Tuning a minibinder against a HypC-family chaperone

The surface this binder covers takes in the target's N-terminal segment, a neighboring patch of strands and loops, and one face of a helix near the C-terminus. The target is a HypC/HybG/HupF family hydrogenase formation chaperone from the Patescibacteria group, and the binder is a 94-residue, four-helix protein. All structures and changes in binding described here come from prediction, with nothing measured in the lab.

Target sequence: MCLTIPHKIIRLNDQVAIVKTAKQGEKQVSVAALSDLKIGDWVLVNANIAVQKIDAAEAKEINKMLI

Starting binder: SEEEYRARLRAEFEELEGKAYALLDELERQTDSEETRRFVRFYRLQLESGRRLLEIGQSERALSSVEKFVEILRAAVKNPDGPMEVFFRLMQQQ

Co-folded model of the target and the binder:
């Protein structure tokens, strides 16, 4: 089962983003379902799909649960 | 047809989604543990993500996810202050 956890956008176009977590290197995910994203934004990612934009405070809280 | 297949998956998801939220509400009521409350919040997030997966056309992934959450939540309700790290590990292994 794939969990949905926060990733930070480090590069971006309309269809895909390069993202990372606190512990893992870069990976490519689809952002086609989302809009108004910018570099530095946080998104919830399930496997290779970004499903929701979240703010940085919420991403920090969720990341605390994962340690 | 594809449309009928996806409608069936959506109906199955929505039924299990309702059960999962009911189990989370019950678990949250039963517990005095802050650790369990944090996991309940995390599980609510996972259910929201499943709904988003359904909405973007990932119906099989959404259904598989909510099926597993219902299974795990039923076990958690029976032992609400038990070892949540065990349940969390079981979630990650699936």
């Amino acid at each position: 089962m794939c969990l949905t956890i926060p990733h930070k956008i480090i590069r971006l176009n309309d269809q895909v983003a390069i993202v990372k977590t606190a512990k893992q290197g870069e990976k490519q995910v689809s952002v086609a379902a989302l809009s108004d994203l910018k570099i530095g934004d946080w998104v919830l990612v399930n496997a290779n799909i970004a499903v929701q934009k979240i703010d940085a405070a919420e991403a920090k809280e969720i990341n605390k649960m994962l340690i | 047809s594809e449309e009928e297949y996806r409608a069936r998956l959506r109906a199955e998801f929505e039924e299990l989604e309702g059960k999962a939220y009911a189990l989370l509400d019950e678990l949250e009521r039963q517990t005095d543990s802050e650790e369990t409350r944090r996991f309940v919040r995390f599980y609510r997030l996972q259910l929201e993500s499943g709904r988003r997966l359904l909405e973007i056309g990932q119906s099989e992934r959404a259904l598989s996810s909510v099926e597993k959450f219902v299974e795990i939540l039923r076990a958690a309700v029976k032992n609400p202050d038990g070892p949540m790290e065990v349940f969390f590990r079981l979630m990650q292994q699936q």

At the outset, the binder's second helix makes most of the contacts, from Phe42 against the target's Leu3, Ile62, Met65 and Leu66 to Ile56 against the target's Ala33. The third and fourth helices meet the target's N-terminus. Every substitution is in the binder, and each design is compared with the parent sequence, meaning the best one so far.

Q: What does Arg52Lys+Leu53Trp+Met91Lys do to the starting binder?

A: It is computed to be unfavorable. In the second helix, Lys52 loses arginine's hydrogen bond to the backbone of target Val51, while Trp53 extends to target Ile49. Lys91 trades nonpolar contact with the target's Met1 and Leu3 for hydrogen bonding to its C-terminal backbone. The binder shifts, and the new contacts apparently fail to repay the losses.

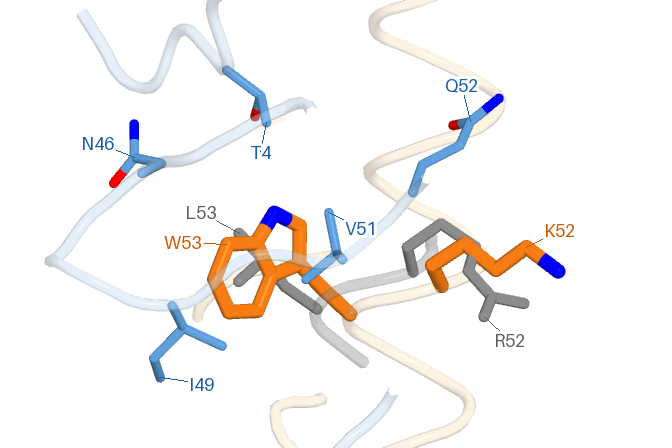
Leu53Trp and Arg52Lys near target Asn46, Ile49 and Val51, with old side chains gray, new ones orange and target residues blue. In every panel, a dashed line is a polar contact in that particular model; the text follows the consensus of the predictions, so the two can differ.

Q: How does Lys68Gln+Met91Glu+Gln94Asn fare?

A: The calculation disfavors it. All three original side chains lie against target Met1, and Gln94 also pairs with its backbone. Their polar replacements only graze the target's N-terminus, suggesting that this greasy segment needs more nonpolar cover.

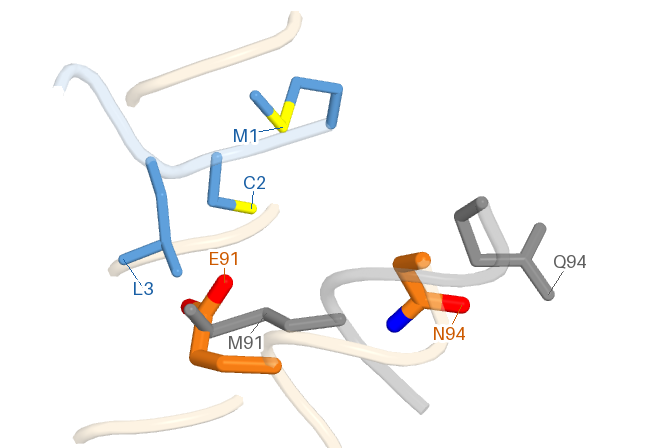
Met91Glu and Gln94Asn beside target Met1, Cys2 and Leu3.

Q: What follows from Arg38Met+Arg41Pro+Gln58His+Phe69Leu?

A: This design is strongly disfavored, and the model cannot place it reliably. In the parent sequence, Arg41, Gln58 and Phe69 touch the target's Met65, Ile49 and Met1, respectively. A proline within the second helix could disrupt its backbone hydrogen bonding, though the substitutions cannot be judged separately.

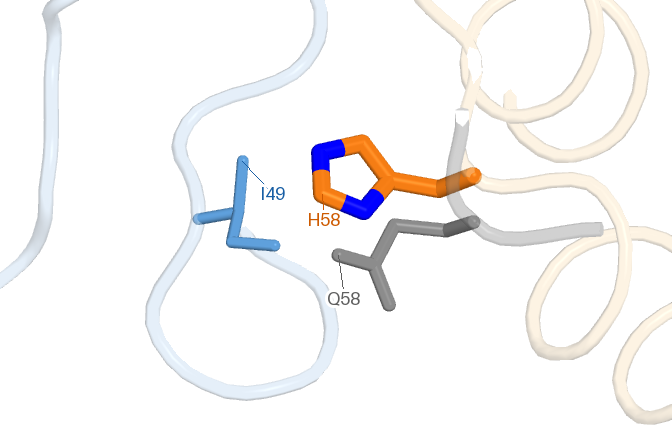
Gln58His with target Ile49.

Q: What is the effect of Phe42Val+Leu45Phe+Ser49Leu+Gln94Glu?

A: It is computed to be highly unfavorable, with no dependable binding geometry. Valine would remove the ring that bridges the target's Leu3 and helix, while Phe45 adds bulk where leucine meets target Ile62. Either could matter, but the changes facing the target's Thr4 and Met1 come along too.

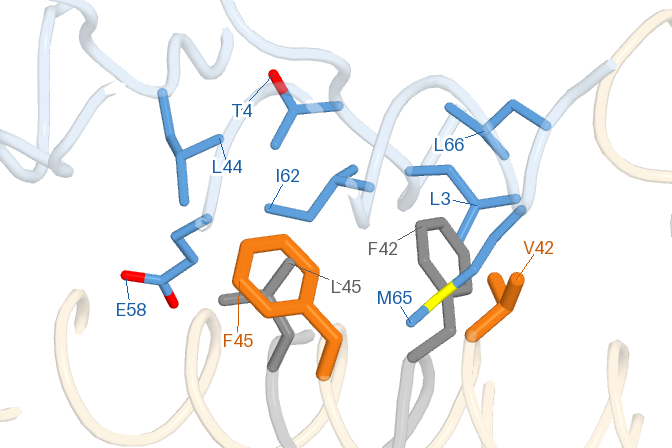
Phe42Val and Leu45Phe among target Leu3, Ile62, Met65 and Leu66.

Q: How does Arg61Pro+Lys68Met+Phe69Ser+Phe88His compare?

A: The calculation favors it, and it becomes the parent sequence. Pro61, early in the third helix, gives up hydrogen bonds to target Asn46 and rests against target Ala47. Met68 covers the target's Cys2 and Leu3, a good chemical match, while Ser69 leaves the interface. His88 hydrogen-bonds to the backbone of target Met65, which phenylalanine's ring cannot do. Binder Arg38 and Arg41 also gain salt bridges to the target's Glu61 and Glu58. The credit belongs to the set.

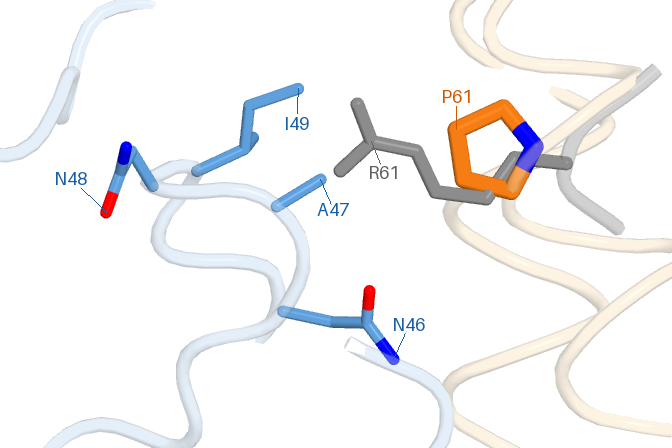
Arg61Pro near target Asn46 and Ala47.

Q: What does Glu15Ala+Gln58Glu+Met91Ile bring?

A: It is computed to be favorable and is carried forward. Position 15 stays away from the target, and the binder's loop residue 58 keeps its contact with target Ile49. In the fourth helix, position 91 moves from target Leu3 to Leu66 while staying nonpolar, and binder Leu53 gains target Ile49. These modest changes do not clearly explain the gain.

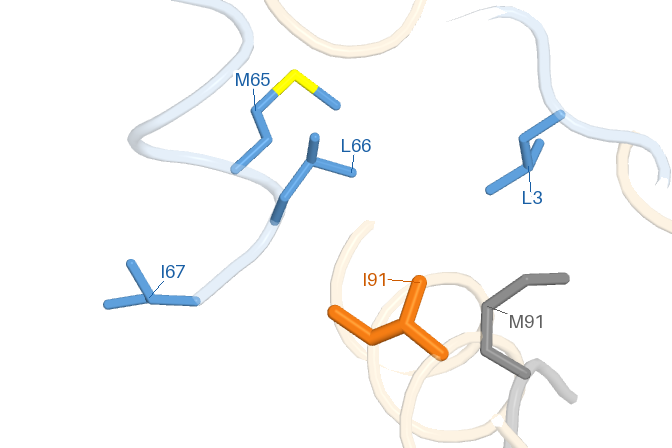
Met91Ile near target Leu3 and Leu66.

Q: What comes of Phe42Tyr+Ser64Ala+Met68Glu+Ile91Val?

A: The calculation strongly disfavors it. Tyr42 hydrogen-bonds to the backbone of target Thr4 but leaves the target's Ile62 and Met65 as the binder shifts. Glu68 abandons the target's Cys2 and Leu3 for Met1, Ala64 loses a faint contact, and Val91 stays by target Leu66. Adding polarity at two nonpolar contacts is a plausible cause.

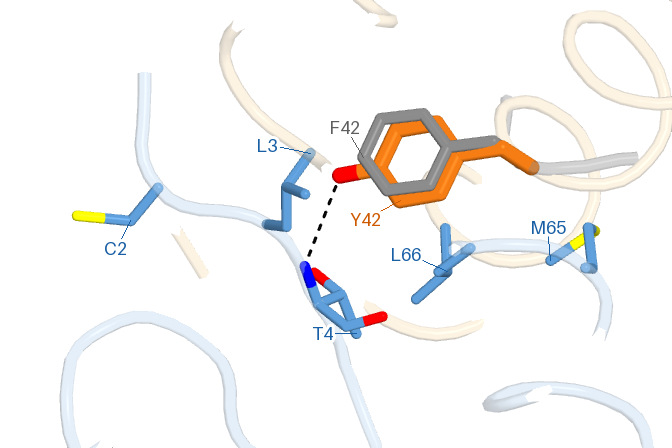
Phe42Tyr near target Leu3, Thr4 and Met65, with the old binder overlaid on the new pose.

Q: How is Phe39Ala+Leu45Phe+Gln46Tyr judged?

A: It is computed to be very unfavorable, and its placement is uncertain. Phe39 only brushes the target, but Leu45 fits among the target's Leu44, Glu58 and Ile62, and Gln46 hydrogen-bonds to the backbone of target Thr4. Two aromatic rings may crowd this stretch. Both designs containing Leu45Phe fare badly, although neither isolates it.

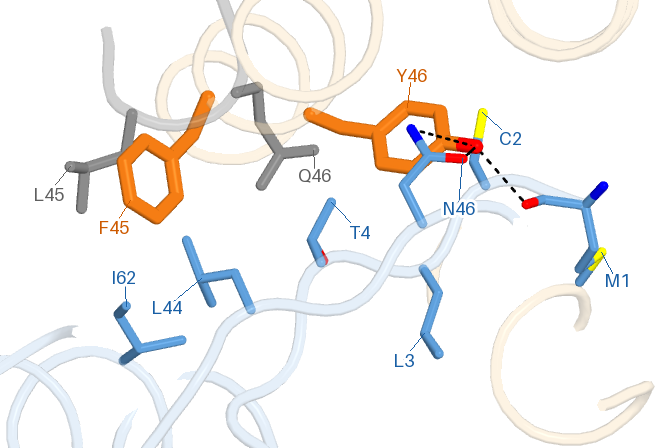
Gln46Tyr and Leu45Phe near target Thr4, Leu44 and Ile62.

Q: What happens with Ser49Thr+Gly82Arg+Phe87Met?

A: The calculation is essentially neutral, so the parent sequence stays. Thr49 exchanges serine's hydrogen bond to target Gln52 for contact with target Val51. Met87 loosens the hold on the target's Met65 and Leu66, and position 82 remains outside the interface. Gains and losses may cancel.

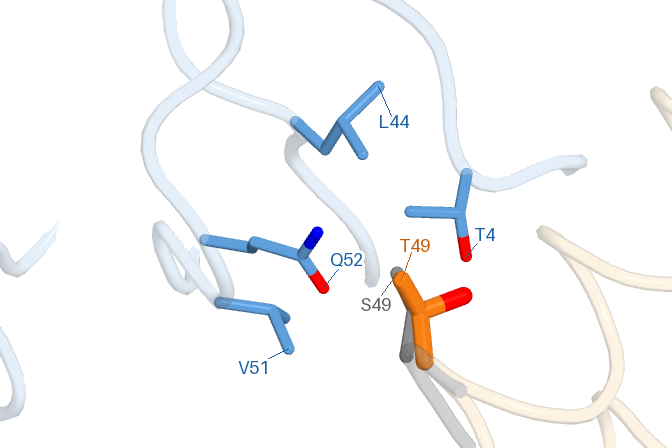
Ser49Thr among target Thr4, Val51 and Gln52.

Q: Where does Arg38His+Arg41Tyr+Ser49Asn stand?

A: It is computed to be about even and is not adopted. Both arginine salt bridges disappear, though Tyr41 hydrogen-bonds to target Glu58. Asn49 keeps the bond to target Gln52 and adds target Val51. The salt bridges thus seem dispensable, at least with these compensations.

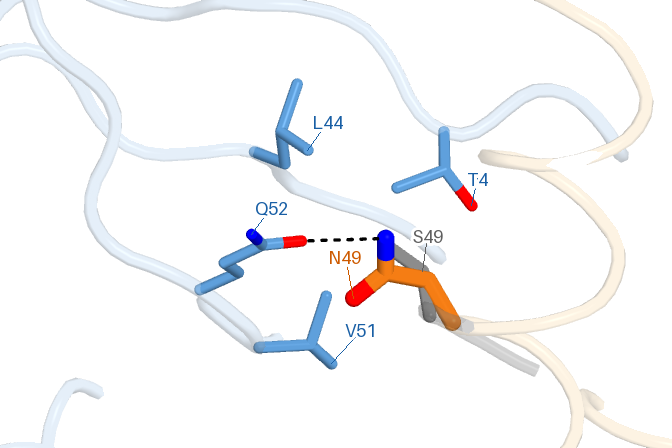
Ser49Asn among target Thr4, Val51 and Gln52.

Q: What is the result of Gln46Ser+Glu48His+Met84Ile?

A: This combination is disfavored by the calculation. Serine appears too short to keep glutamine's hydrogen bond to the backbone of target Thr4, and Ile84 loses methionine's contact with target Met65. His48 bonds to target Gln52, but the binder shifts and its Phe42 leaves target Ile62.

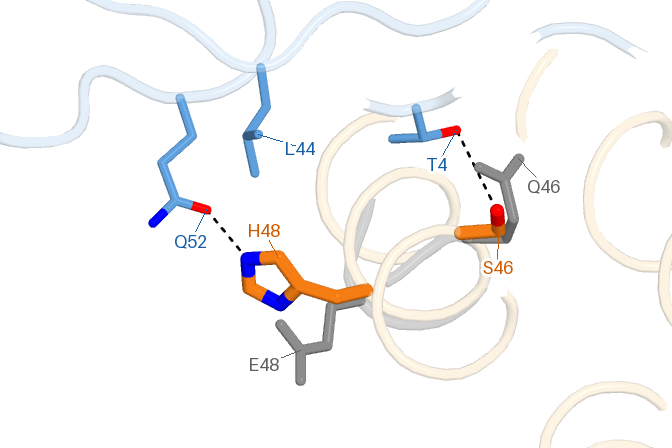
Gln46Ser and Glu48His near target Thr4 and Gln52, with the old binder overlaid on the new pose.

Q: How does Arg38Val+Leu53Thr+Met84Leu perform?

A: It is computed to be strongly unfavorable. Thr53 hydrogen-bonds to target Asn46 but uncovers the target's Ile49 and Val51, and binder Ile56 loses target Ala33. Val38 and Leu84 both still touch target Met65. The salt bridge at position 38 also goes, but an earlier design tolerates that, so lost nonpolar cover around position 53 is the likelier cause.

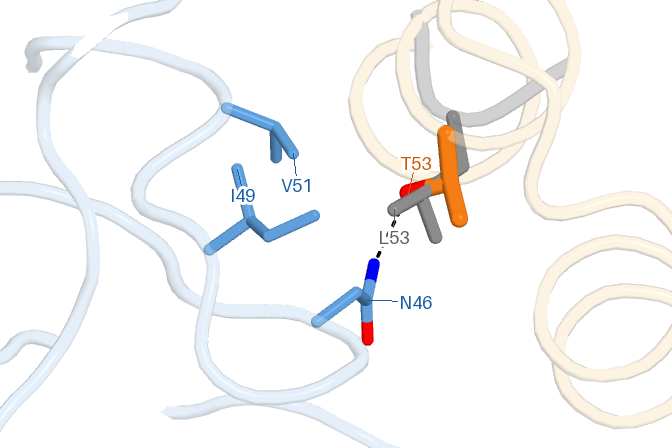
Leu53Thr against target Asn46, Ile49 and Val51.

Q: What does Tyr43Phe+Ser49Leu+Phe87Met change?

A: It is favored by the calculation and becomes the parent sequence. Leu49 gives up serine's hydrogen bond but fills the space among the target's Thr4, Leu44, Val51 and Gln52. Phe43 and Met87 touch the target only lightly, and Phe87Met also appears in a neutral design, so leucine is the probable contributor. Its presence in an earlier, strongly disfavored design shows how companions can mask a substitution.

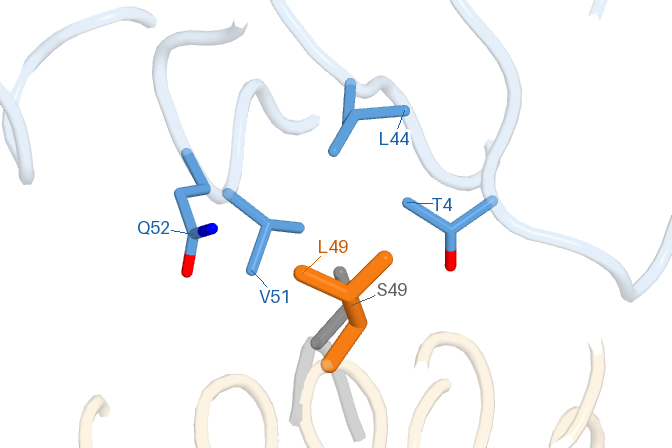
Ser49Leu among target Thr4, Leu44, Val51 and Gln52.

Q: What about Leu49Ser+Pro61Ile+Met87Phe+Ile91Met?

A: The computed effect is unfavorable. Ser49 regains its bond to target Gln52 but releases the target's Leu44 and Val51. Ile61 meets target Ala47, Phe87 meets the target's Leu3 and Leu66, and Met91 stays on that Leu3, yet these do not compensate. This supports the inference that filling the space at position 49 outweighs the hydrogen bond.

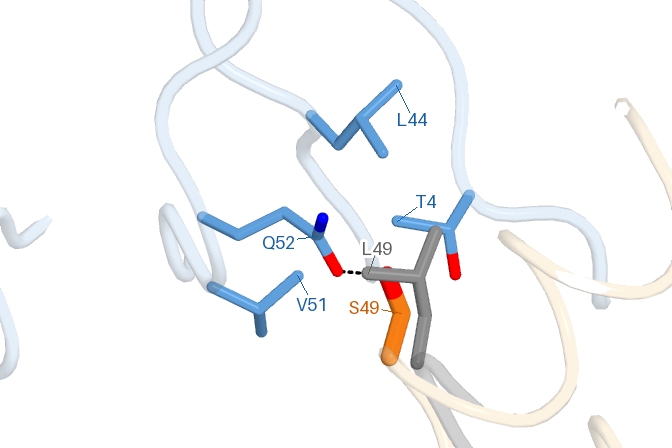
Leu49Ser among target Thr4, Leu44, Val51 and Gln52.

Q: How does Leu16Ala+Ile56Leu+Ser65Asn turn out?

A: The calculation disfavors it heavily. Leu56 still touches target Ala33, and Asn65 gains a hydrogen bond to the backbone of target Cys2, though binder Phe42 loses target Leu3. The contacts hardly explain so large a drop. Position 16 lies away from the target, and shrinking it may weaken the binder's own fold.

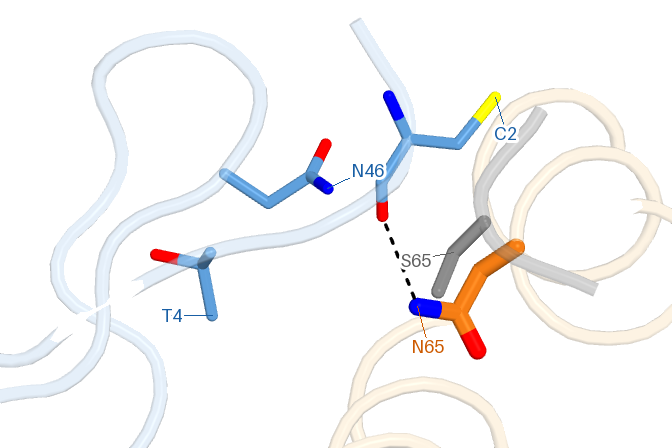
Ser65Asn near target Cys2, Thr4 and Asn46.

Q: What does the calculation make of Gln46Ala+Leu49Phe+Ser65Asp?

A: It is strongly disfavored, with no trustworthy arrangement of the complex. Alanine cannot make glutamine's bond to target Thr4, phenylalanine may overfill the space leucine occupies, and aspartate would bring charge close to target Cys2. Any of these could contribute.

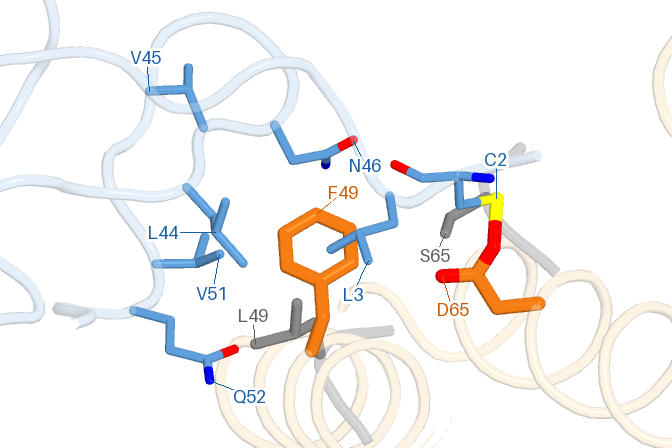
Leu49Phe and Ser65Asp near target Cys2, Leu44, Asn46 and Val51.

Q: What is the outcome of Arg41Lys+Gln46Met+Met68Phe?

A: It is computed to be highly unfavorable. Met46 still lies against the target's Leu3 and Thr4 but lacks the backbone hydrogen bond. Lys41 loses the salt bridge to target Glu58, and Phe68 keeps methionine's partners. Every design that replaces Gln46 is disfavored, which points to its amide, though it is never changed alone.

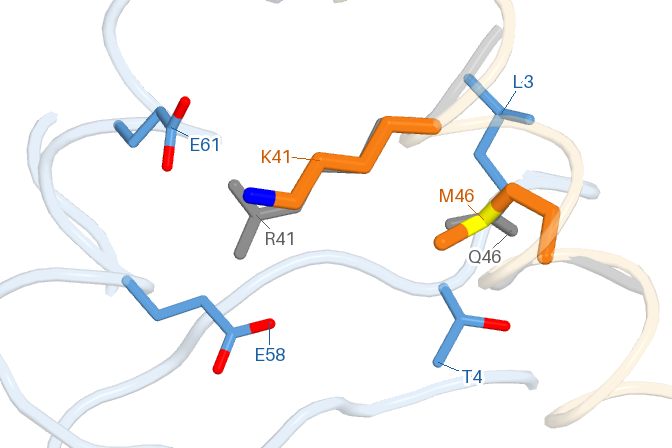
Gln46Met and Arg41Lys with target Leu3, Thr4, Glu58 and Glu61.

Q: What results from Arg52Leu+Glu58Ser+Pro61Tyr?

A: The calculation strongly disfavors it and yields no reliable complex. Leucine cannot reproduce arginine's hydrogen bonds to the backbone of the target's Ala33 and Val51. Ser58 offers less surface to target Ile49, and Tyr61 adds bulk nearby, so the cause remains unresolved.

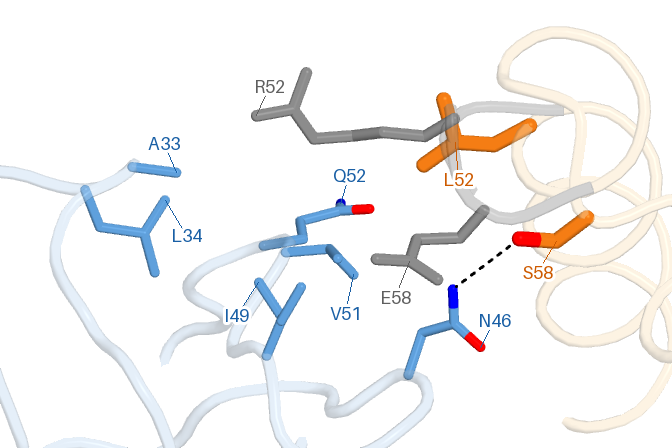
Arg52Leu and Glu58Ser near target Ala33, Ile49 and Val51.

The best design overall is the one produced by Tyr43Phe+Ser49Leu+Phe87Met, which also carries Arg61Pro+Lys68Met+Phe69Ser+Phe88His and Glu15Ala+Gln58Glu+Met91Ile. It is computed to be far more favorable than the starting binder, with a confidently predicted interface.

Final binder: SEEEYRARLRAEFEALEGKAYALLDELERQTDSEETRRFVRFFRLQLELGRRLLEIGESEPALSSVEMSVEILRAAVKNPDGPMEVMHRLIQQQ

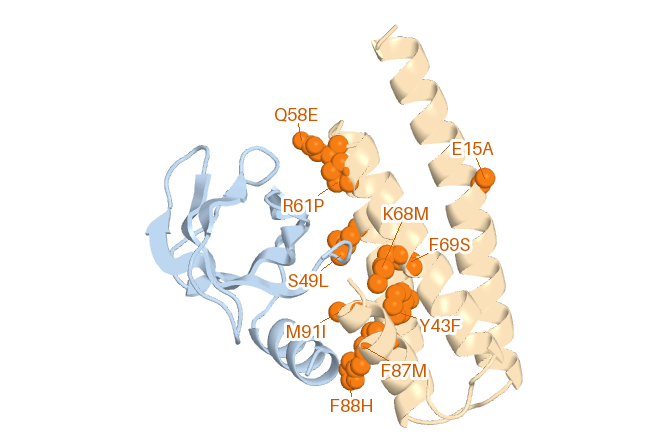
The whole final complex, with the target pale blue, the binder pale orange and side chains that differ from the start as orange spheres.

Although substitutions always come in groups, the predictions favor a recognizable pattern. The second helix carries the interface with well-fitted nonpolar side chains: Phe42 against the target's Leu3, Ile62 and Met65, Leu49 by the target's Leu44 and Val51, and Leu53 over the target's Ile49 and Val51. Binder Met68 and Ile91 cover the target's N-terminal segment, and binder Met84 rests on target Met65.

The favored polar side chains reach the target's backbone: binder Gln46 to Thr4, Arg52 to Ala33 and Val51, and His88 to Met65. Salt bridges to the target's helix appear more negotiable. The predictions argue against shrinking or adding polarity to positions 42 and 53, placing charge at 68 or 91, putting aromatic rings at 45, 46 or 49, and introducing proline within the second helix. Above all, they favor keeping the nonpolar cover and backbone hydrogen bonds intact over trading them for a new polar contact.